# Design review of a minibinder against a Lachnospiraceae DUF3846 domain-containing protein

Target sequence: MNMILKDGTTIPIVDGSYTGAVVLICDTRQALIDTWAQLTPDNLTEVRITRDDDTPLNTLHGAVMDSMQVVTNPDGTLTVHFYLSETITGDVPTDAEYALAGKILLGEEV

Starting binder sequence: MTVEELLRRLQSANGEWARLLMKHVIFQMAEKFGLSEEEFFAMREELESMSDEEIKRFLEEIIKRYLENQ

Computed backbone of the complex, before any changes:
Amino acid sequence: MNMILKDGTTIPIVDGSYTGAVVLICDTRQALIDTWAQLTPDNLTEVRITRDDDTPLNTLHGAVMDSMQVVTNPDGTLTVHFYLSETITGDVPTDAEYALAGKILLGEEV
Amino acid sequence: MTVEELLRRLQSANGEWARLLMKHVIFQMAEKFGLSEEEFFAMREELESMSDEEIKRFLEEIIKRYLENQ
């Protein structure tokens, strides 16, 4: 799975489509710092998540990094979570709109 | 809110609003039904291949059908 930034920088990732977090393994602290340095505001204006075969899974527009979590693995590698959110120009659905649409599409009682 | 209110909101909204709604519903479906990663990715791939206007029409059809069957 890959994360592809606005400038075309391609970052190998473990996951980036299921929970809204981008997850990767860095071999070293320097690898993490180098990766993090690519996540500039300009580069985050378009973020594509693809399978290794380039199958598109997600596109984030106007992303911002809310937070980052780093866990040191037993083998000395780092598991990194980049928590991204989209900044969308204009209206976004409200919680009530999300909930009602979910009920309708999932066949639940409204 | 009512289903009629949701339909009116969808009809007046841009396609990005509709895409956000669908992204959220696919996530809800994955949680509720315990979708495998592969099933979830297949749904996301399909959504990503649709234009914003195709998504909007798809949602409008489903909601209108719901209203007709009440």

All structures and binding changes described here were computed predictions, not measurements.

## Lysine in place of Leu35, asparagine in place of Glu48

Swapping in Lys35 and Asn48 left a weaker predicted binder than the starting design, which remained the incumbent. Leu35, in a binder loop, had made no stable contact. Glu48, in the binder's third helix, had rested against target Pro56 and Asn58 and hydrogen-bonded to Thr59. The shorter asparagine may have fallen short of those partners, but the mutant could not be placed reliably, and the lysine could also have been responsible.

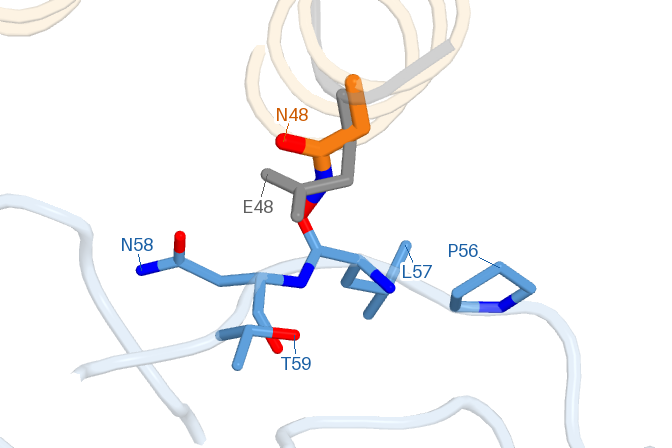
Asparagine (orange) in place of binder Glu48 (gray), with target Pro56, Leu57, Asn58 and Thr59 in blue. Here and below, any dashes link polar atoms that lie close in one sampled model; only those that persist from model to model count as bonds in the text.

## Arginine in place of Lys23, aspartate in place of Ala30, lysine in place of Arg44

Once Arg23, Asp30 and Lys44 were introduced, the predicted interaction was preserved, and the incumbent stayed. In the second helix, Arg23 kept the salt bridge to target Glu86 but lost hydrogen bonds to Asn58 and Thr59, while Asp30 only grazed target Tyr18. Lys44, in the third helix, still touched target Asn58 without hydrogen-bonding to it. Conserving both positive charges may have cushioned these losses.

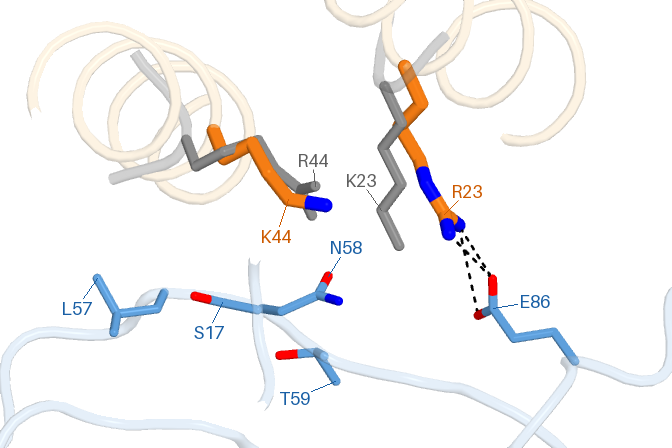
Lysine in place of binder Arg44 and arginine in place of Lys23, with target Asn58, Thr59 and Glu86.

## Lysine in place of Leu21, tyrosine in place of Phe40, lysine in place of Arg44

By the model's reckoning, the mutant with Lys21, Tyr40 and Lys44 was a weaker binder than the incumbent, and it was dropped. Leu21, in the second helix, had nestled among target Pro93, Tyr98 and Ala101, while binder Phe40 had met target Ser17 and Tyr18. Lys44 had just been tolerated, so burying a charge at position 21 was a plausible cause, although no dependable structure emerged to support this.

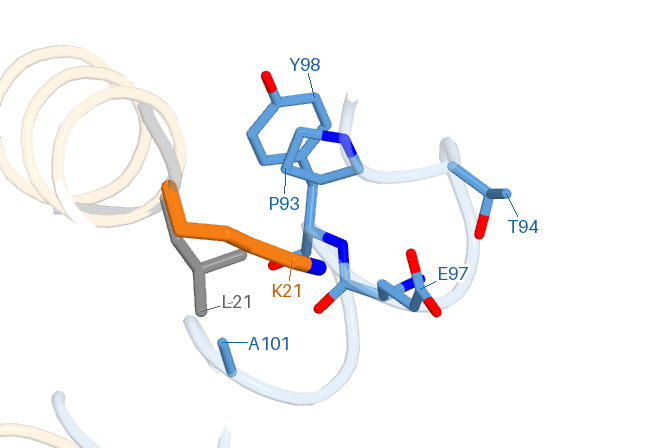
Lysine in place of binder Leu21, overlaid on the earlier design's pose, with target Pro93, Tyr98 and Ala101.

## Tyrosine in place of Phe40

With tyrosine alone in place of Phe40, computed affinity hardly moved, and the incumbent stood. The hydroxyl-bearing ring, in the third helix, only brushed target Ser17 and Tyr18, where phenylalanine had packed. That packing therefore seemed dispensable, which added to the suspicion on Lys21 in the previous mutant.

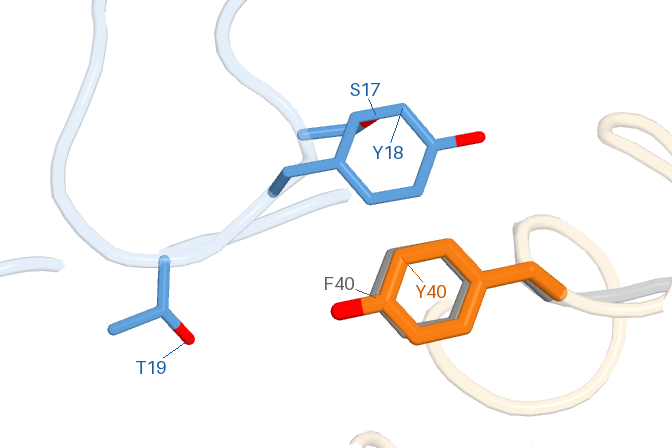
Tyrosine in place of binder Phe40, with target Ser17, Tyr18 and Thr19.

## Glutamine in place of Glu38

Modelling suggested that, with glutamine in place of Glu38, the binder retained its affinity. Neutralizing this third-helix residue removed its salt bridge to target Arg51, so that pairing apparently contributed little, as is common when water competes for charged groups. The mutation was not kept.

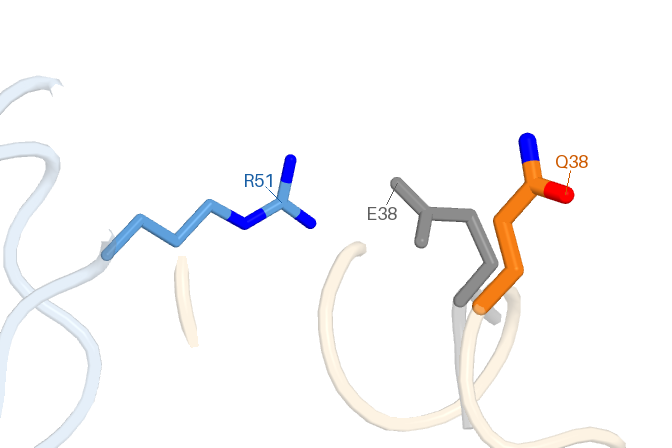
Glutamine in place of binder Glu38, with target Arg51.

## Methionine in place of Leu21

When methionine was put in place of Leu21, predicted binding went up, and the mutant became the incumbent. Met21 kept leucine's contacts with target Pro93, Tyr98 and Ala101 and also reached Glu97. A longer, flexible, still nonpolar side chain probably fitted this patch better. Elsewhere, binder Glu45 gained a salt bridge to target Arg51, while binder Val25 lost contact with target Ala101.

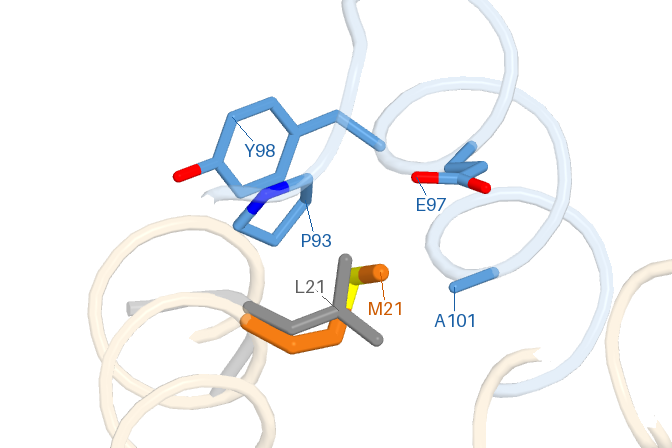
Methionine in place of binder Leu21, with target Pro93, Glu97, Tyr98 and Ala101.

## Glutamate in place of Arg44

Swapping in glutamate for Arg44 left a weaker binder in the model, so arginine stayed. Glu44 traded the hydrogen bond to target Asn58 for one to Ser17 and lay against Ser17 and Leu57. Meanwhile, the salt bridges from binder Lys23 to target Glu86 and from binder Glu45 to target Arg51 disappeared. Given the earlier tolerance of lysine, this position seemed to prefer a positive charge.

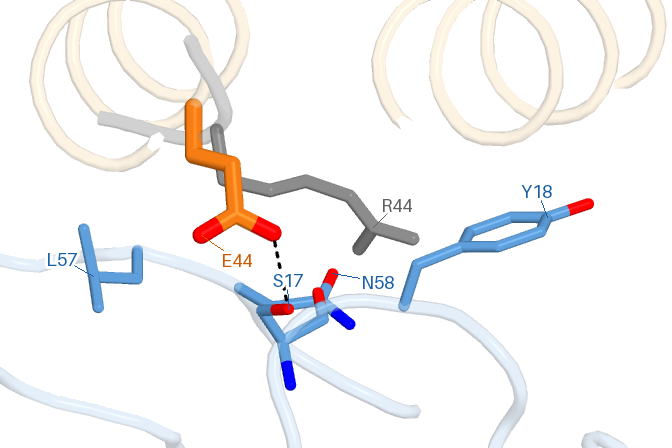
Glutamate in place of binder Arg44, with target Ser17, Tyr18, Leu57 and Asn58.

## Lysine in place of Leu35, tyrosine in place of Glu45

Once Lys35 and Tyr45 were introduced, the predicted interaction was severely undermined, and both were discarded. In the third helix, Tyr45 leaned on target Pro56, giving up glutamate's contacts with Arg51 and Thr55. Lys35 found no lasting partner, and binder Glu38 also lost its bridge to target Arg51. The bulky ring may have unsettled the helix, but Lys35 had now appeared in two weaker mutants and was equally suspect.

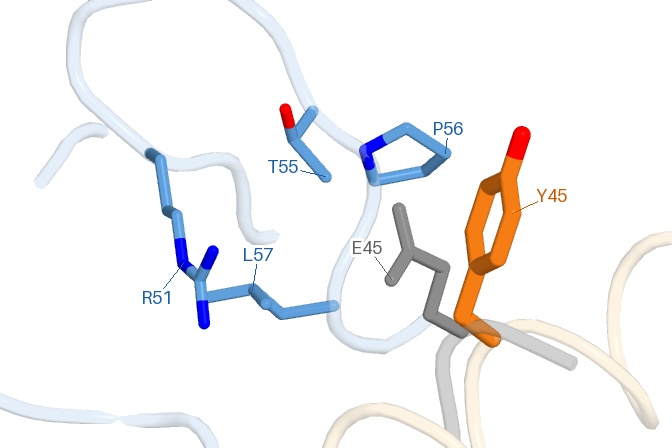
Tyrosine in place of binder Glu45, with target Arg51, Thr55 and Pro56.

## Arginine in place of Lys32, aspartate in place of Glu45

By the model's reckoning, the mutant with Arg32 and Asp45 was a far weaker binder than the incumbent, and it was set aside. Lys32, in the second helix, had formed a salt bridge with target Glu108, as binder Glu45 had with target Arg51. Both charges were conserved, which pointed to side-chain geometry or aspartate's poor fit to helices. Without a reliable bound structure, the cause remained open.

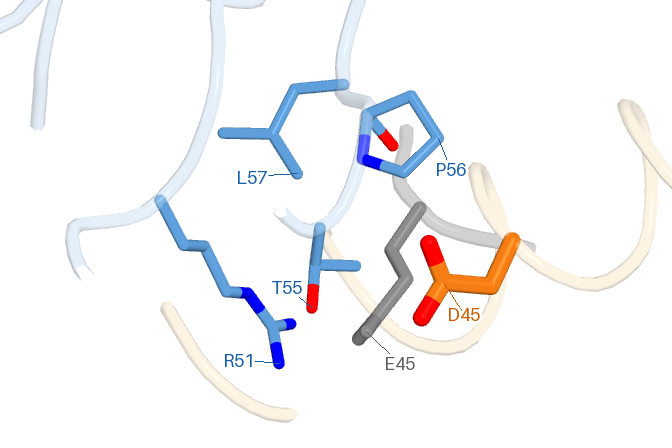
Aspartate in place of binder Glu45, with target Arg51, Thr55 and Pro56.

## Tyrosine in place of Trp17, glutamine in place of Phe33, aspartate in place of Ala42

With Tyr17, Gln33 and Asp42, computed affinity did not move appreciably, and the incumbent remained. Tyr17, in the second helix, covered target Asp91, Val92, Pro93 and Glu97 as tryptophan had, and added a hydrogen bond to Glu97. Further along that helix, Gln33 skimmed target Leu106 much like phenylalanine. Asp42, in the third helix, lost alanine's faint contact with target Arg51. Binder Glu45 also lost its salt bridge, so gains and losses may have cancelled.

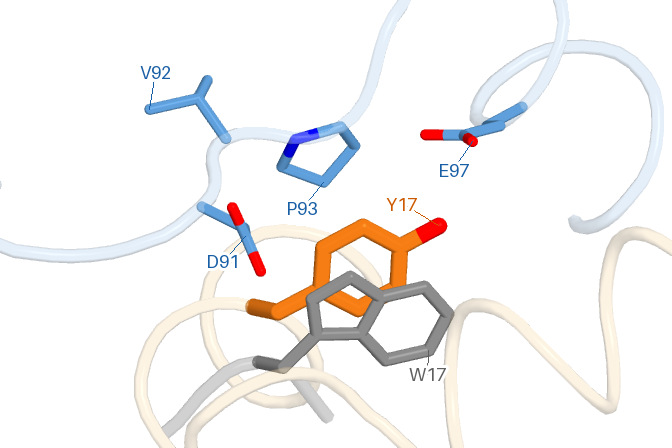
Tyrosine in place of binder Trp17, with target Asp91, Val92, Pro93 and Glu97.

## Tyrosine in place of Trp17, glutamine in place of Phe33, tyrosine in place of Phe40

Modelling suggested that, with Tyr17, Gln33 and Tyr40, the binder gained affinity, and all three were carried forward. Tyr17 again hydrogen-bonded to target Glu97, while Gln33 and Tyr40 made only glancing contacts. Binder Arg9 and Glu16 gained hydrogen bonds to the backbone of target Val92 and Gly90, respectively. This mutant differed from the previous one only in having Tyr40 and retaining Ala42. Since Tyr40 alone had been neutral, Asp42 may have masked a benefit, or the mutations may have helped only in combination.

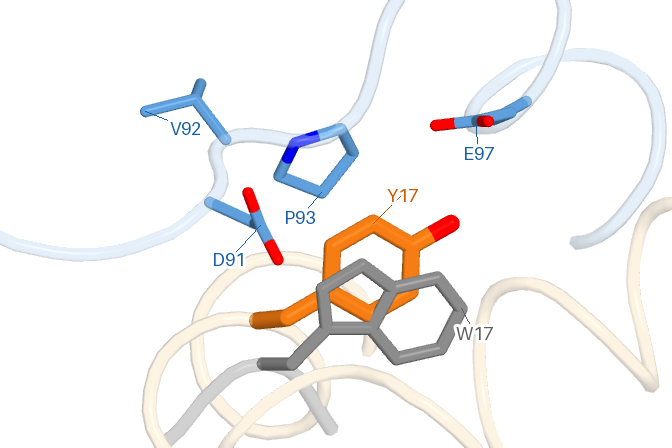
Tyrosine in place of binder Trp17, beside target Asp91, Val92, Pro93 and Glu97.

## Glutamine in place of Asn14, arginine in place of Glu16

When Gln14 and Arg16 were put into the binder, predicted binding stayed flat, and neither was adopted. Gln14, in a loop, hydrogen-bonded through its backbone to target Asp91, whereas asparagine had merely grazed Gly90. Arg16, in the second helix, left target Ile88 and Gly90 for a hydrogen bond to His61 and a salt bridge to Glu86. The new polar contacts seemed to be worth about as much as the old ones.

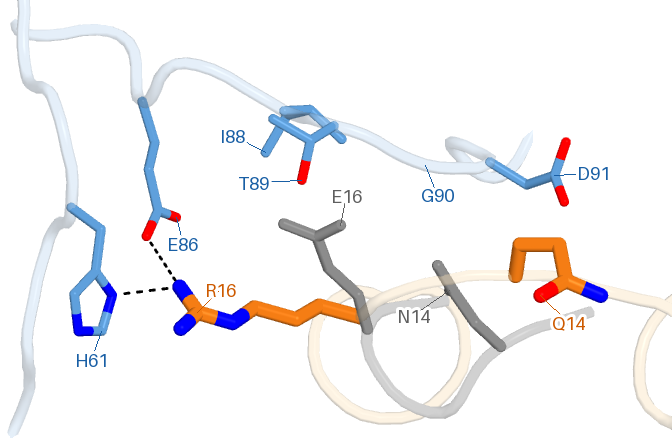
Arginine in place of binder Glu16 and glutamine in place of Asn14, with target His61, Glu86, Gly90 and Asp91.

## Leucine in place of Glu48

Swapping in leucine for Glu48 left a far weaker predicted binder, so glutamate was retained. It had lain along target Pro56, Leu57 and Asn58 and hydrogen-bonded to Thr59, whereas leucine touched only Pro56. Binder Arg44 also lost its hydrogen bond to the backbone of target Leu57. This single mutation suggested that the position needed a polar tip, and the earlier asparagine mutant was consistent with a need for length as well.

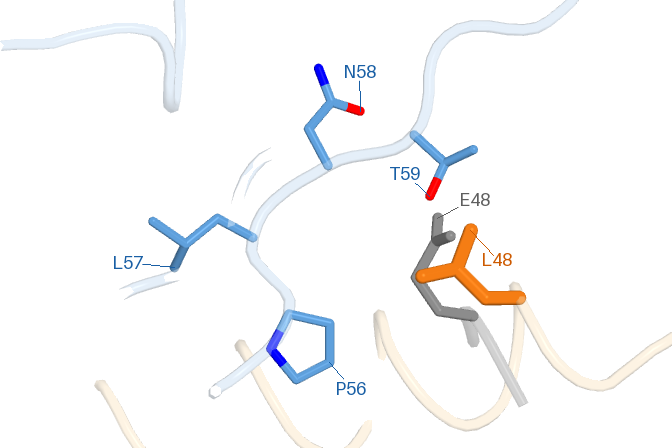
Leucine in place of binder Glu48, with target Pro56, Leu57, Asn58 and Thr59.

## Isoleucine in place of Val3, tyrosine in place of Phe27

Once Ile3 and Tyr27 were introduced, the modelled interaction was preserved, and the incumbent stayed. Ile3, in the first helix, kept valine's contacts with target Leu100 and Ile104 and extended to Val110. Tyr27, in the second helix, sat against target Tyr18 as phenylalanine had. Both sites appeared to have room for a slightly larger side chain without rewarding it.

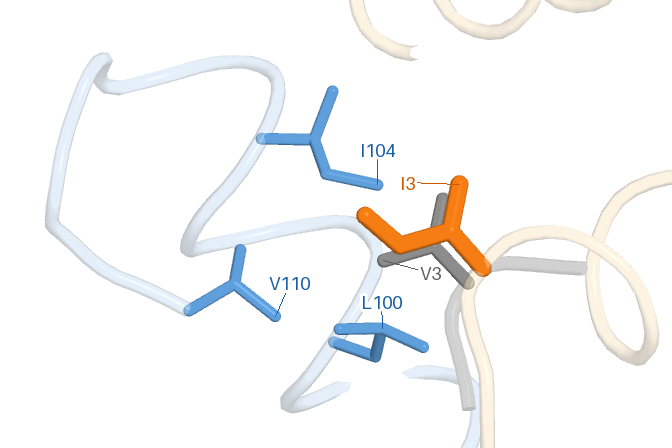
Isoleucine in place of binder Val3, with target Leu100, Ile104 and Val110.

## Histidine in place of Leu20, glutamine in place of Glu38, methionine in place of Phe41

By the model's reckoning, the mutant with His20, Gln38 and Met41 bound more weakly than the incumbent, and it was dropped. His20, in the second helix, held on to target Ile88 and Pro93 but lost Val92. Met41, in the third, kept the target's Met1 but lost Arg51 and Leu57. Gln38 again gave up its salt bridge, which had been harmless alone. Reduced nonpolar packing at position 20, 41 or both was therefore the likelier cause.

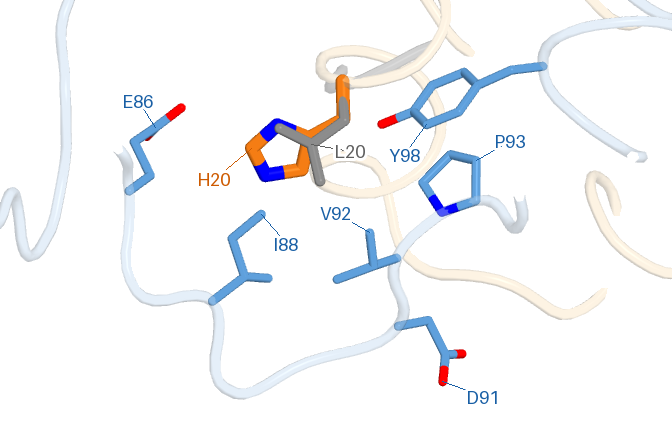
Histidine in place of binder Leu20, with target Ile88, Val92 and Pro93.

## Alanine in place of Glu45, phenylalanine in place of Tyr66

With Ala45 and Phe66, computed affinity moved upward, and this mutant became the incumbent. Alanine scarcely reached target Thr55 and Pro56, against which glutamate, by then without its salt bridge, had packed. Phe66, in the fourth helix, kept tyrosine's contacts with target Ile104 and Val110. No new contact explained the gain. Alanine may have steadied its helix, or removing the hydroxyl may have suited the ring's nonpolar partners, but neither mutation was tested alone.

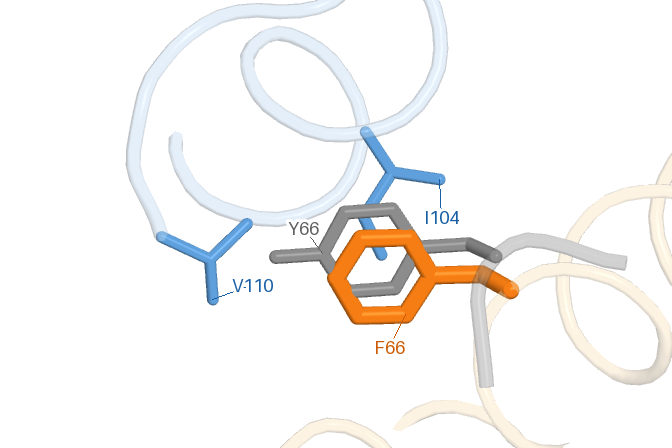
Phenylalanine in place of binder Tyr66, with target Ile104 and Val110.

## Glutamine in place of Tyr40

Modelling suggested that, with glutamine in place of Tyr40, the binder gained affinity, and the mutation was kept. Tyrosine had brushed target Ser17 and Tyr18, while glutamine made no persistent contact. Target Tyr18 now met binder Ile26 and Arg44 instead of Phe27, and Arg44 hydrogen-bonded to the backbone of target Gly16 instead of Ser17. The benefit was probably indirect, with removal of the ring letting its neighbors settle differently.

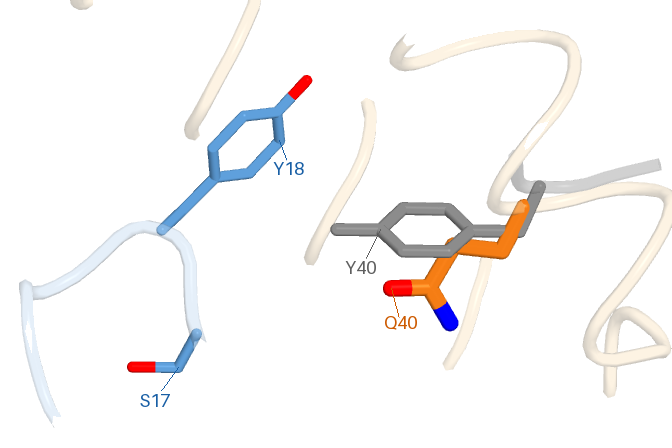
Glutamine in place of binder Tyr40, with target Ser17 and Tyr18.

## Glutamine in place of Met1, tyrosine in place of Glu16

When Gln1 and Tyr16 were put into the binder, predicted binding stayed flat, and the incumbent stood. At the binder's amino terminus, Gln1 kept target Ala96 but lost Glu97 and Leu100. Tyr16 left target Ile88, Thr89 and Gly90 to lie against His61 and hydrogen-bond to Glu86. As with arginine, position 16 seemed able to change partners, although opposing effects of the two mutations could not be excluded.

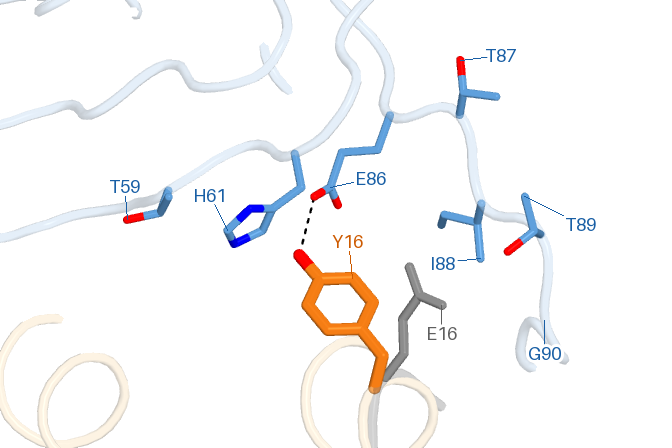
Tyrosine in place of binder Glu16, with target His61, Glu86, Ile88, Thr89 and Gly90.

## The resulting design and what the predictions favored

The best design carried tyrosine in place of Trp17, methionine in place of Leu21, glutamine in place of both Phe33 and Phe40, alanine in place of Glu45 and phenylalanine in place of Tyr66. It was predicted to bind far better than the starting design, with a confidently modelled interface.

Final binder sequence: MTVEELLRRLQSANGEYARLMMKHVIFQMAEKQGLSEEEQFAMRAELESMSDEEIKRFLEEIIKRFLENQ

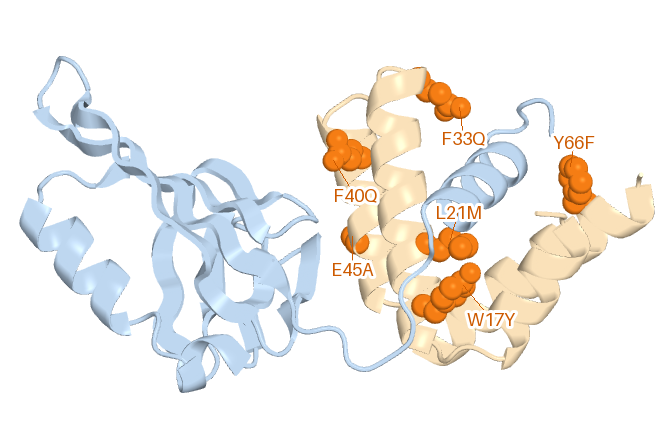
The whole final complex, with the target pale blue, the binder pale orange and side chains that differ from the start as orange spheres.

The predictions favored nonpolar side chains along the target's helical stretch from Ala96 to Leu106, supplied by binder Val3, Leu6, Met21, Met22, Val25, Met29, Leu59, Ile62 and Phe66. Among these, flexible methionine at position 21 had the clearest support. Over the preceding target loop, the favored binder had leucine at 20 and an aromatic ring at 17, with Arg9 pairing with target Asp91 and Glu97.

Around target Pro56 to Thr59, the predictions favored a long, hydrogen-bonding glutamate at binder position 48, a positive side chain at 44 and, less certainly, phenylalanine at 41. Glutamine was preferred to tyrosine at 40, and alanine sufficed at 45. Position 16 accepted varied polar side chains, and the salt bridge from 38 appeared optional.

The clearest things to avoid were leucine at binder position 48 and a negative charge at 44. Lysine at 21 or 35, histidine at 20, arginine at 32, methionine at 41, and tyrosine or aspartate at 45 also accompanied weaker predicted binding, but only alongside other mutations, so their individual costs remained uncertain.